# Varying a nanobody against an ArsR-type helix-turn-helix protein

The target is an HTH arsR-type domain-containing protein from Micrococcaceae, possibly a single domain of it.

Target sequence: MAIGLMGNRARVDILRRLSMLGPSTIGRLQAAVDISRPSLNRHLDFLAEAGLVQTDPPAGMRHGKDVVYMVQSSRVRELTQEYISYVEGL

Starting nanobody, numbered sequentially rather than by an antibody scheme: EVQLVESGGGLVQPGGSLRLSCTASGMTSSNNYLGWYRQAPGNQRELAATISDEGSTYYADSVKGRFTISRDKNTVYLQMNSLKPEDTAVYYCHLFETLSPDDTKSYWGQGTQVTVSS

Modelled complex:
């Protein structure tokens, strides 16, 4: 649900910083947000499961590369529109 | 020392095309992304397109279908077709290198102006 997700400041901040940074490892992202590594991992897992963040390599790819995270901007835009509609009573 | 040498910006009419190129030297990691960010006056810098050493591509939704990124070793190209006034920005070549999740480096070119106006 867009409201539950957009109501979480940490997740919104992660999406914002990752959008500004572009593709990032978890360590690069952590340097840009003030969140513990375990909490950041949990939020990134949630965001990936919700389709708001994708990874390179994708799921099912060979092990051997560090995971790089990036925003699915079309999905974020859709969620933002759902939030706006809710606020406007639609 | 990492150096990013950009070229290809300029002035073009709406609907026109431009091709940007950037050559990176002095890279220290084979795990990297090379691409472009852009910044219009008064706006935040945004990723336009980037491509990994293995050929994985990422495009901003605003350019998808119109811009094509490609890479030959340490040189990256951005073919920009069907240009619109909203594509007007300074385009910065960007190199992201990673040795580990906590050992990363980010380098920026000087930027090249792309102006789309009638």
């Amino acid at each position: 649900m867009a409201i539950g997700l957009m109501g979480n400041r940490a997740r919104v901040d992660i999406l914002r910083r990752l959008s500004m940074l572009g593709p990032s490892t978890i360590g690069r992202l952590q340097a840009a947000v003030d969140i513990s590594r375990p909490s950041l991992n949990r939020h990134l897992d949630f965001l990936a499961e919700a389709g708001l963040v994708q990874t390179d390599p994708p799921a099912g790819m060979r092990h051997g590369k560090d995971v790089v995270y990036m925003v699915q901007s079309s999905r974020v835009r859709e969620l933002t529109q759902e939030y706006i509609s809710y606020v406007e009573g639609l | 020392e990492v150096q990013l040498v950009e070229s290809g910006g300029g002035l073009v009419q709406p609907g026109g095309s431009l091709r940007l190129s950037c050559t990176a030297s002095g890279m220290t990691s084979s795990n990297n992304y090379l691409g472009w960010y852009r910044q219009a006056p008064g706006n935040q810098r945004e990723l336009a397109a980037t491509i990994s050493d293995e050929g994985s591509t990422y495009y901003a939704d605003s350019v998808k279908g119109r811009f094509t990124i490609s890479r030959d070793k340490n040189t990256v190209y951005l073919q920009m077709n069907s240009l619109k006034p909203e594509d007007t920005a300074v385009y910065y070549c960007h190199l992201f290198e990673t040795l580990s999740p906590d050992d990363t480096k980010s380098y920026w070119g000087q930027g090249t102006q792309v102006t789309v106006s009638s």

Every structure and every effect reported here comes from computation, not from measurement.

## The CDR3 loop and the CDR2 turn

Here is the call for D102S: predicted binding is down. In the starting binder, Asp102 of CDR3 forms a salt bridge with the target's Arg37. Serine is shorter and uncharged, so it probably cannot replace that pairing, and the variant has no reliable modelled pose. The starting design remains the parent sequence.

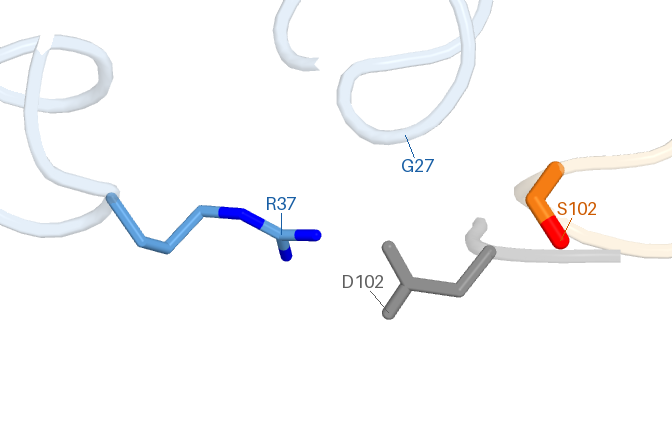
D102S beside the target's Gly27 and Arg37, with the old side chain in gray, the new one in orange and target residues in blue. Each close-up shows one of several predicted models, with close polar atoms joined by dashes; the discussion ignores those that don't recur across predictions.

If S52T and E54S are engineered together into CDR2, the target is predicted to find the binder a tighter partner. Residue 52 only grazes the target's Asp56 either way, while Ser54 gives up the salt bridge Glu54 made with the target's Lys65. The gains appear elsewhere: the binder's framework Glu46 meets the target's Ser73 and pairs with Arg77, and the binder's Tyr58 reaches the target's Thr55. Neither mutation can be credited alone, and both enter the parent sequence.

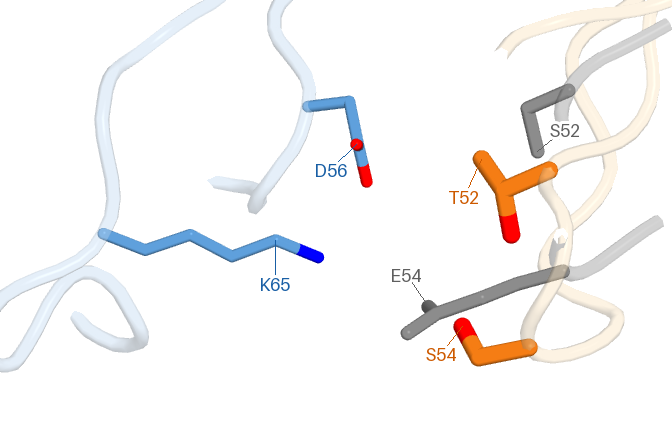
S52T and E54S, with the target's Asp56 and Lys65.

## CDR1 and the middle of CDR3

In the Y33R variant, predicted recognition of the target is far poorer. Tyr33 of CDR1 hydrogen-bonds to the target's Asp56 and rests against both Asp56 and Val68. Arginine might seem a natural partner for an aspartate, but no dependable pose emerges. A charged group may be poorly accommodated beside the nonpolar valine. Tyr33 stays.

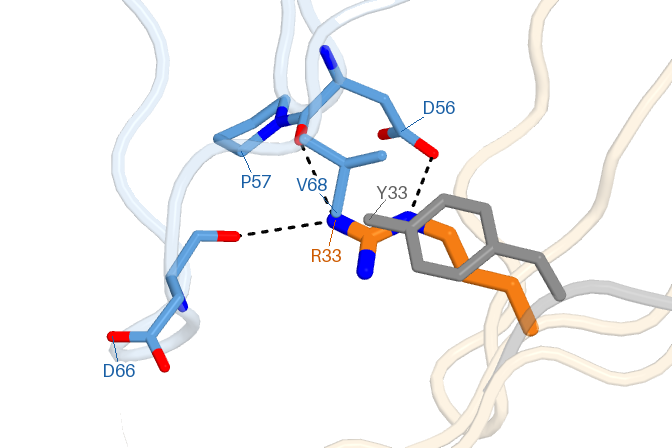
Y33R, with the target's Asp56, Pro57, Asp66 and Val68.

Status of F96L: predicted affinity is sharply diminished versus the parent sequence. Phe96 of CDR3 lies against the target's Pro23, Ser24, Thr25, Arg28 and Val68. Leucine keeps the hydrophobic character but lacks the broad, flat ring that probably lets one side chain span this patch. Its placement is uncertain, and the mutation is dropped.

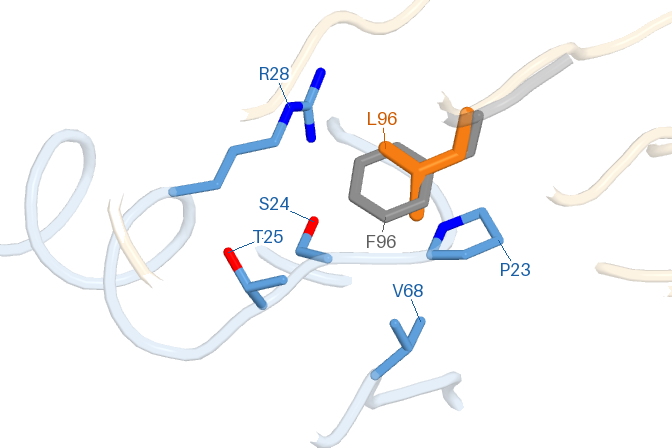
F96L, with the target's Pro23, Ser24, Thr25, Arg28 and Val68.

Change: S100E. Predicted effect on the binder's hold on the target: much looser. Ser100 of CDR3 only brushes the target's Thr25 and Asp66, so there is little direct contact to lose. Glutamate would bring a negative charge near Asp66, making repulsion a plausible cause, though there is no trustworthy pose to confirm it. The parent sequence keeps serine.

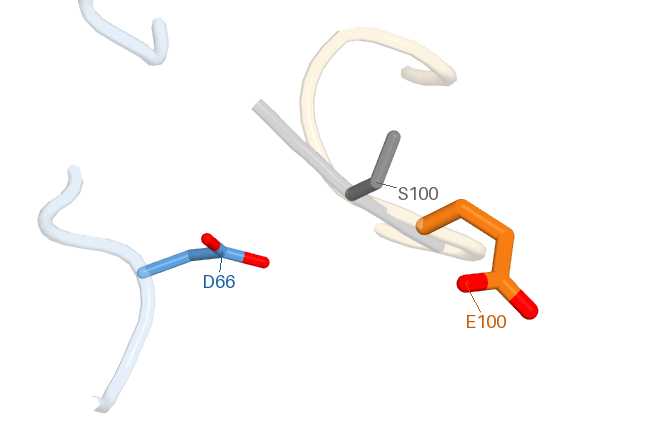
S100E, with the target's Asp66.

## CDR3 and its CDR2 neighbours

Here is the call for T50E with S106D: predicted binding is far down. Thr50 of CDR2 lightly touches the target's Met70, and Ser106 of CDR3 skims the target's Leu21 and Arg28. Both mutations put a carboxylate near nonpolar side chains, where shedding water could be costly even with an arginine nearby. The variant cannot be placed with confidence and the two effects cannot be separated; neither mutation is kept.

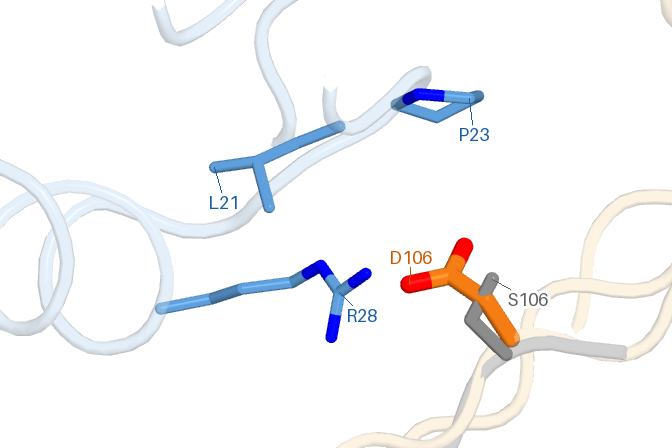
S106D, with the variant laid onto the earlier design's pose, near the target's Leu21, Pro23 and Arg28.

If F96L and L99I are both engineered into CDR3, the target is expected to find the binder a much looser partner. Of the patch that Phe96 covers, Leu96 retains only the target's Pro23. Ile99 makes a glancing contact with the target's Asp66, where Leu99 had no steady partner. Since F96L alone is already very damaging in the predictions, the missing ring is the likely cause. The pair is discarded.

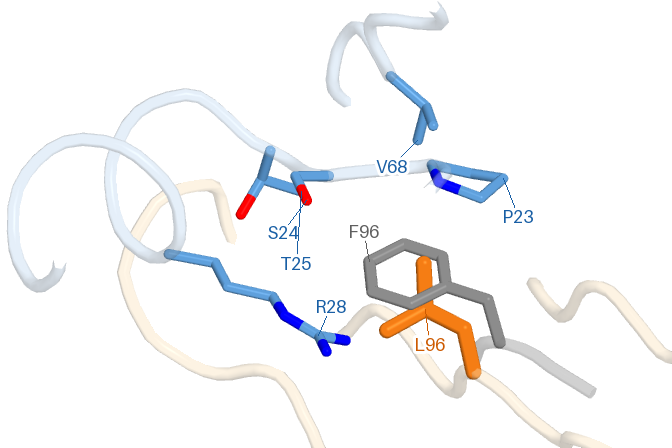
F96L, with the target's Pro23, Ser24, Thr25, Arg28 and Val68.

In the variant combining Y58F and D102L, modelled recognition of the target is poorer. Without its hydroxyl, CDR2 residue 58 loses a hydrogen bond to the target's Asp56 and its contacts with Gln54 and Thr55, though it still rests on Asp56 and Met70. The binder's Leu102 trades the salt bridge to the target's Arg37 for packing on Gly27. Either lost polar interaction could matter, and the parent sequence is unchanged.

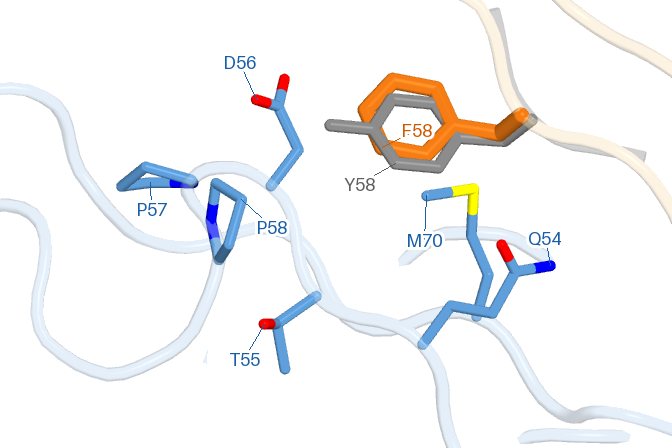
Y58F, with the target's Gln54, Thr55, Asp56, Pro57, Pro58 and Met70.

Status of S100Y with D102N: computed affinity is diminished versus the parent sequence. In CDR3, Tyr100 gains packing on the target's Lys65 and Asp66, and the backbone of Asn102 hydrogen-bonds to Asp66. However, the salt bridge to the target's Arg37 disappears, and the binder's Pro101 and Phe96 lose their contacts with the target's Thr25. The new interactions apparently do not repay those losses, so both mutations are set aside.

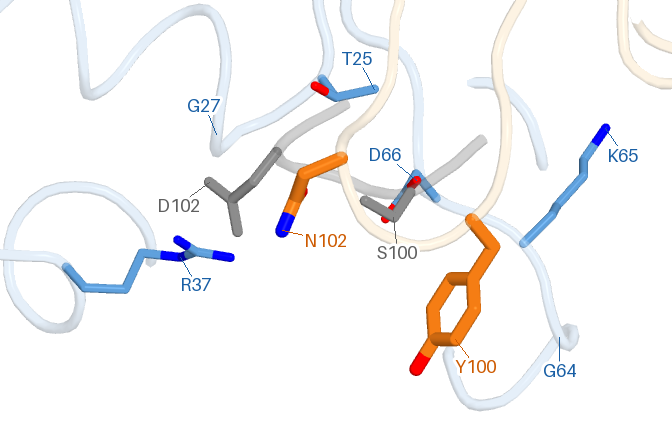
S100Y and D102N, with the target's Thr25, Gly27, Arg37, Gly64, Lys65 and Asp66.

## The surface around the target's Val68 and Thr25

Change: Y33L with T98V. Predicted effect on the binder's hold on the target: tighter. In CDR1, Leu33 gives up tyrosine's hydrogen bond to the target's Asp56 and sits against Pro23 and Val68. In CDR3, Val98 packs on the target's Thr25 and Asp66, where threonine only grazed Thr25. The pose shifts, and the binder's Asn31 gains a hydrogen bond to the target's Asp66 backbone, while its Tyr37 loses some packing. A better nonpolar fit may explain the joint result, and both mutations join the parent sequence.

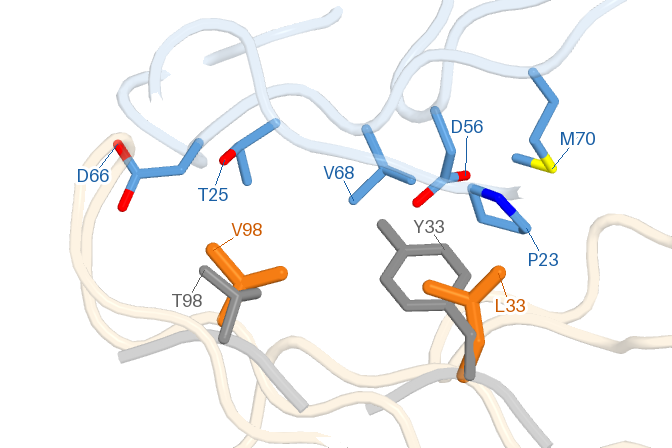
Y33L and T98V, with the target's Pro23, Thr25, Asp56, Asp66, Val68 and Met70.

Here is the call for L33R with Y58F: predicted binding is down steeply. The binder's Leu33 has been resting on the target's Pro23 and Val68, and its Tyr58 on the target's Gln54 and Met70. No convincing pose is found for the variant. The earlier Y33R result makes arginine the main suspect, although Phe58 may contribute. Neither is carried forward.

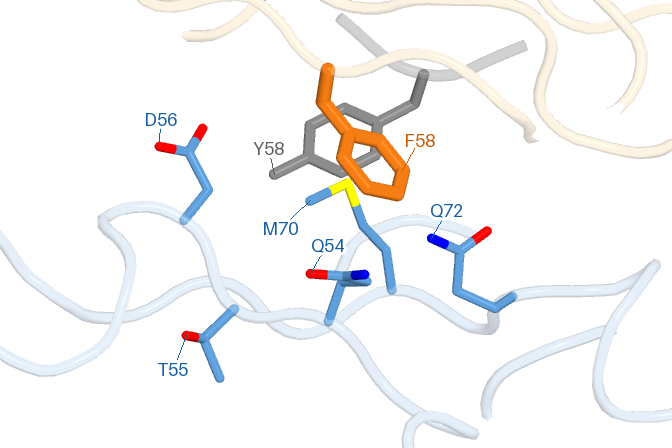
Y58F, with the target's Gln54, Thr55, Asp56, Met70 and Gln72.

If L33R is engineered in along with T104G, the target is predicted to find the binder a far looser partner. Arginine again replaces a side chain facing the target's Pro23 and Val68. Glycine removes the CDR3 side chain that leans on the target's Thr25, and may make the loop more flexible. With the pose unresolved and Arg33 present, little can be concluded about position 104 itself. The parent sequence stands.

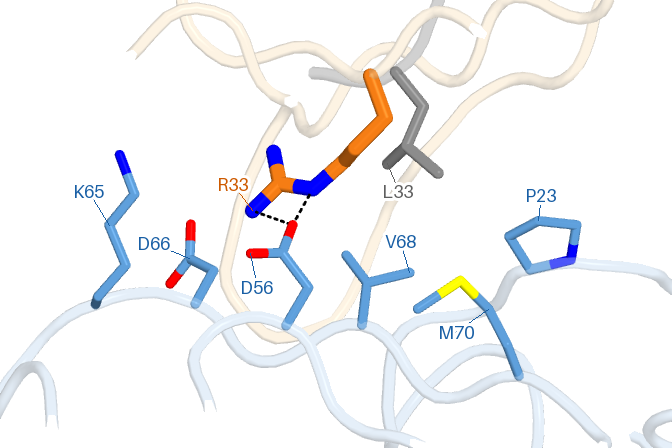
L33R, with the target's Pro23, Asp56, Lys65, Asp66, Val68 and Met70.

## Around the target's Asp56 and Lys65

In the variant carrying T52N and L99F, predicted recognition of the target is better. Asn52 of CDR2 hydrogen-bonds to and packs on the target's Asp56, just as Thr52 now does, and Phe99 of CDR3 makes no steady contact. These local contacts do not explain the gain. The pose shifts, however, ending a close approach between the like charges of the binder's Asp53 and the target's Asp56. The binder's Tyr37 and Glu46 also regain the target's Pro23 and Ser73, respectively. This variant becomes the parent sequence.

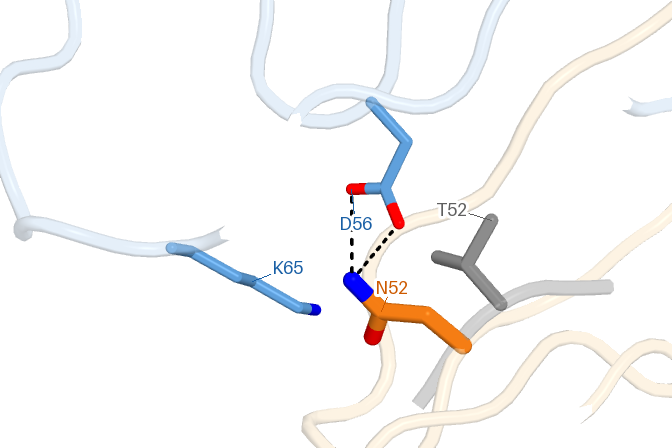
T52N, with the target's Asp56 and Lys65.

Status of D53N: predicted affinity is greatly diminished versus the parent sequence. Asp53 of CDR2 forms a salt bridge with the target's Lys65. Asparagine has nearly the same shape but no charge; it finds no lasting partner, and the pose moves. The charge therefore seems important here, perhaps more so since E54S removed the binder's other acidic partner for that lysine. Asp53 is retained.

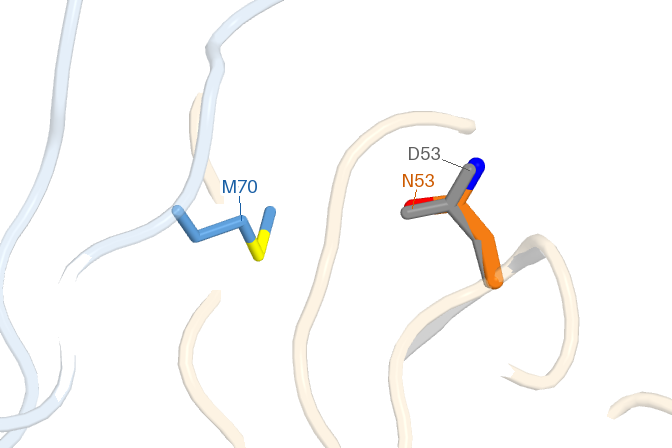
D53N, with the old binder laid onto the new pose and the target's Met70 drawn.

Change: Y58F alone. Expected effect on the binder's hold on the target: looser. The phenylalanine ring in CDR2 still lies on the target's Asp56 and Met70, but the hydrogen bond to Asp56 and the contact with Thr55 are gone. The neighbouring binder residue, Tyr59, also loses its backbone hydrogen bond to the target's Gln54. This variant isolates the hydroxyl and suggests that it helps seat the strand, so tyrosine stays.

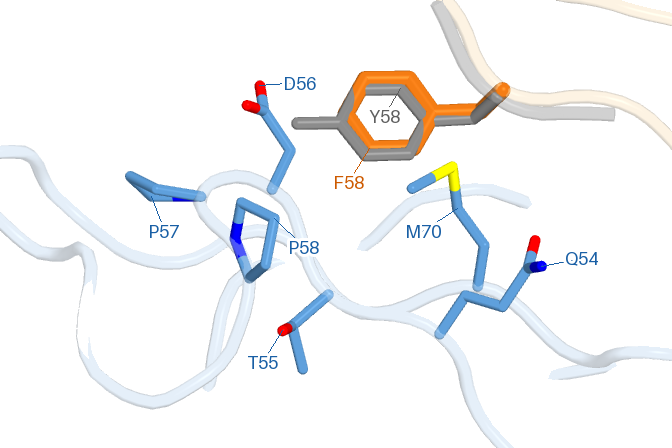
Y58F, with the target's Gln54, Thr55, Asp56, Pro57, Pro58 and Met70.

## Around the target's Pro23 and Arg28

Here is the call for S106L: predicted binding is up. Ser106 of CDR3 hardly reaches the target's Leu21 and Arg28, whereas leucine packs on Pro23 and Arg28, probably using the nonpolar stem of the arginine. The binder's Leu47 and Thr50 also settle onto the target's Met70, while its His94 leaves the target's Pro23. A larger nonpolar side chain appears to fill this site better, and the mutation is kept.

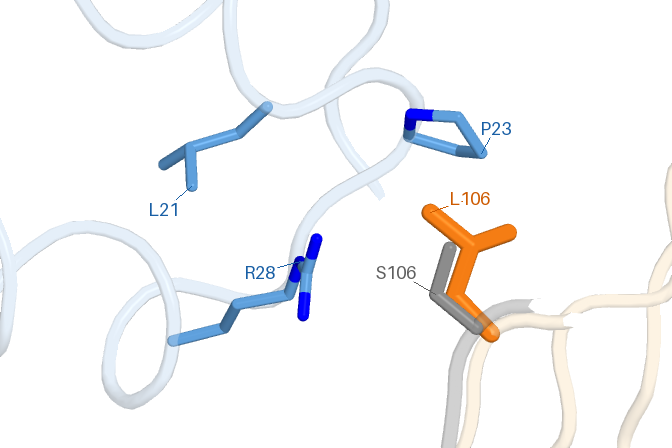
S106L, with the target's Leu21, Pro23 and Arg28.

## What the target wants from a binder

The S106L variant is the best design overall, with a confidently modelled interface and far better predicted binding than the start. It carries Y33L, S52N (by way of threonine), E54S, T98V, L99F and S106L.

Final sequence: EVQLVESGGGLVQPGGSLRLSCTASGMTSSNNLLGWYRQAPGNQRELAATINDSGSTYYADSVKGRFTISRDKNTVYLQMNSLKPEDTAVYYCHLFEVFSPDDTKLYWGQGTQVTVSS

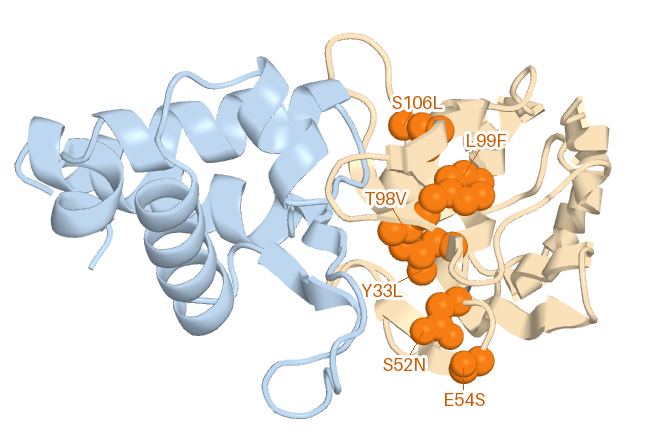
The whole final complex, with the target in pale blue, the binder in pale orange and side chains that differ from the start as orange spheres.

The predictions favor a nonpolar centre. The binder's Phe96 spreads an aromatic ring over the target's Pro23, Ser24, Thr25, Arg28 and Val68, and its Leu106 adds packing on Pro23 and Arg28. The binder's Leu33 covers the target's Val68 and Met70, and its Val98 meets the target's Thr25 and Asp66, although those two mutations are only tested together.

Around that centre, the predictions favor specific polar partners: binder Asp53 for the target's Lys65, binder Asp102 for the target's Arg37, and the binder's Tyr58 hydroxyl for the target's Asp56. In the model, the binder's Pro101 backbone also bonds to the target's Thr25 and Gly27, and its framework Glu46 pairs with the target's Arg77, but neither position is varied.

The predictions argue against shrinking the binder's Phe96 to leucine, neutralizing Asp53 or Asp102, removing the Tyr58 hydroxyl, and placing arginine at 33 or glutamate at 100. Acids at binder positions 50 and 106 are disfavored as a pair. On this target, charge appears to help where it meets a well-placed opposite partner, and uncharged side chains are favored against the nonpolar patches.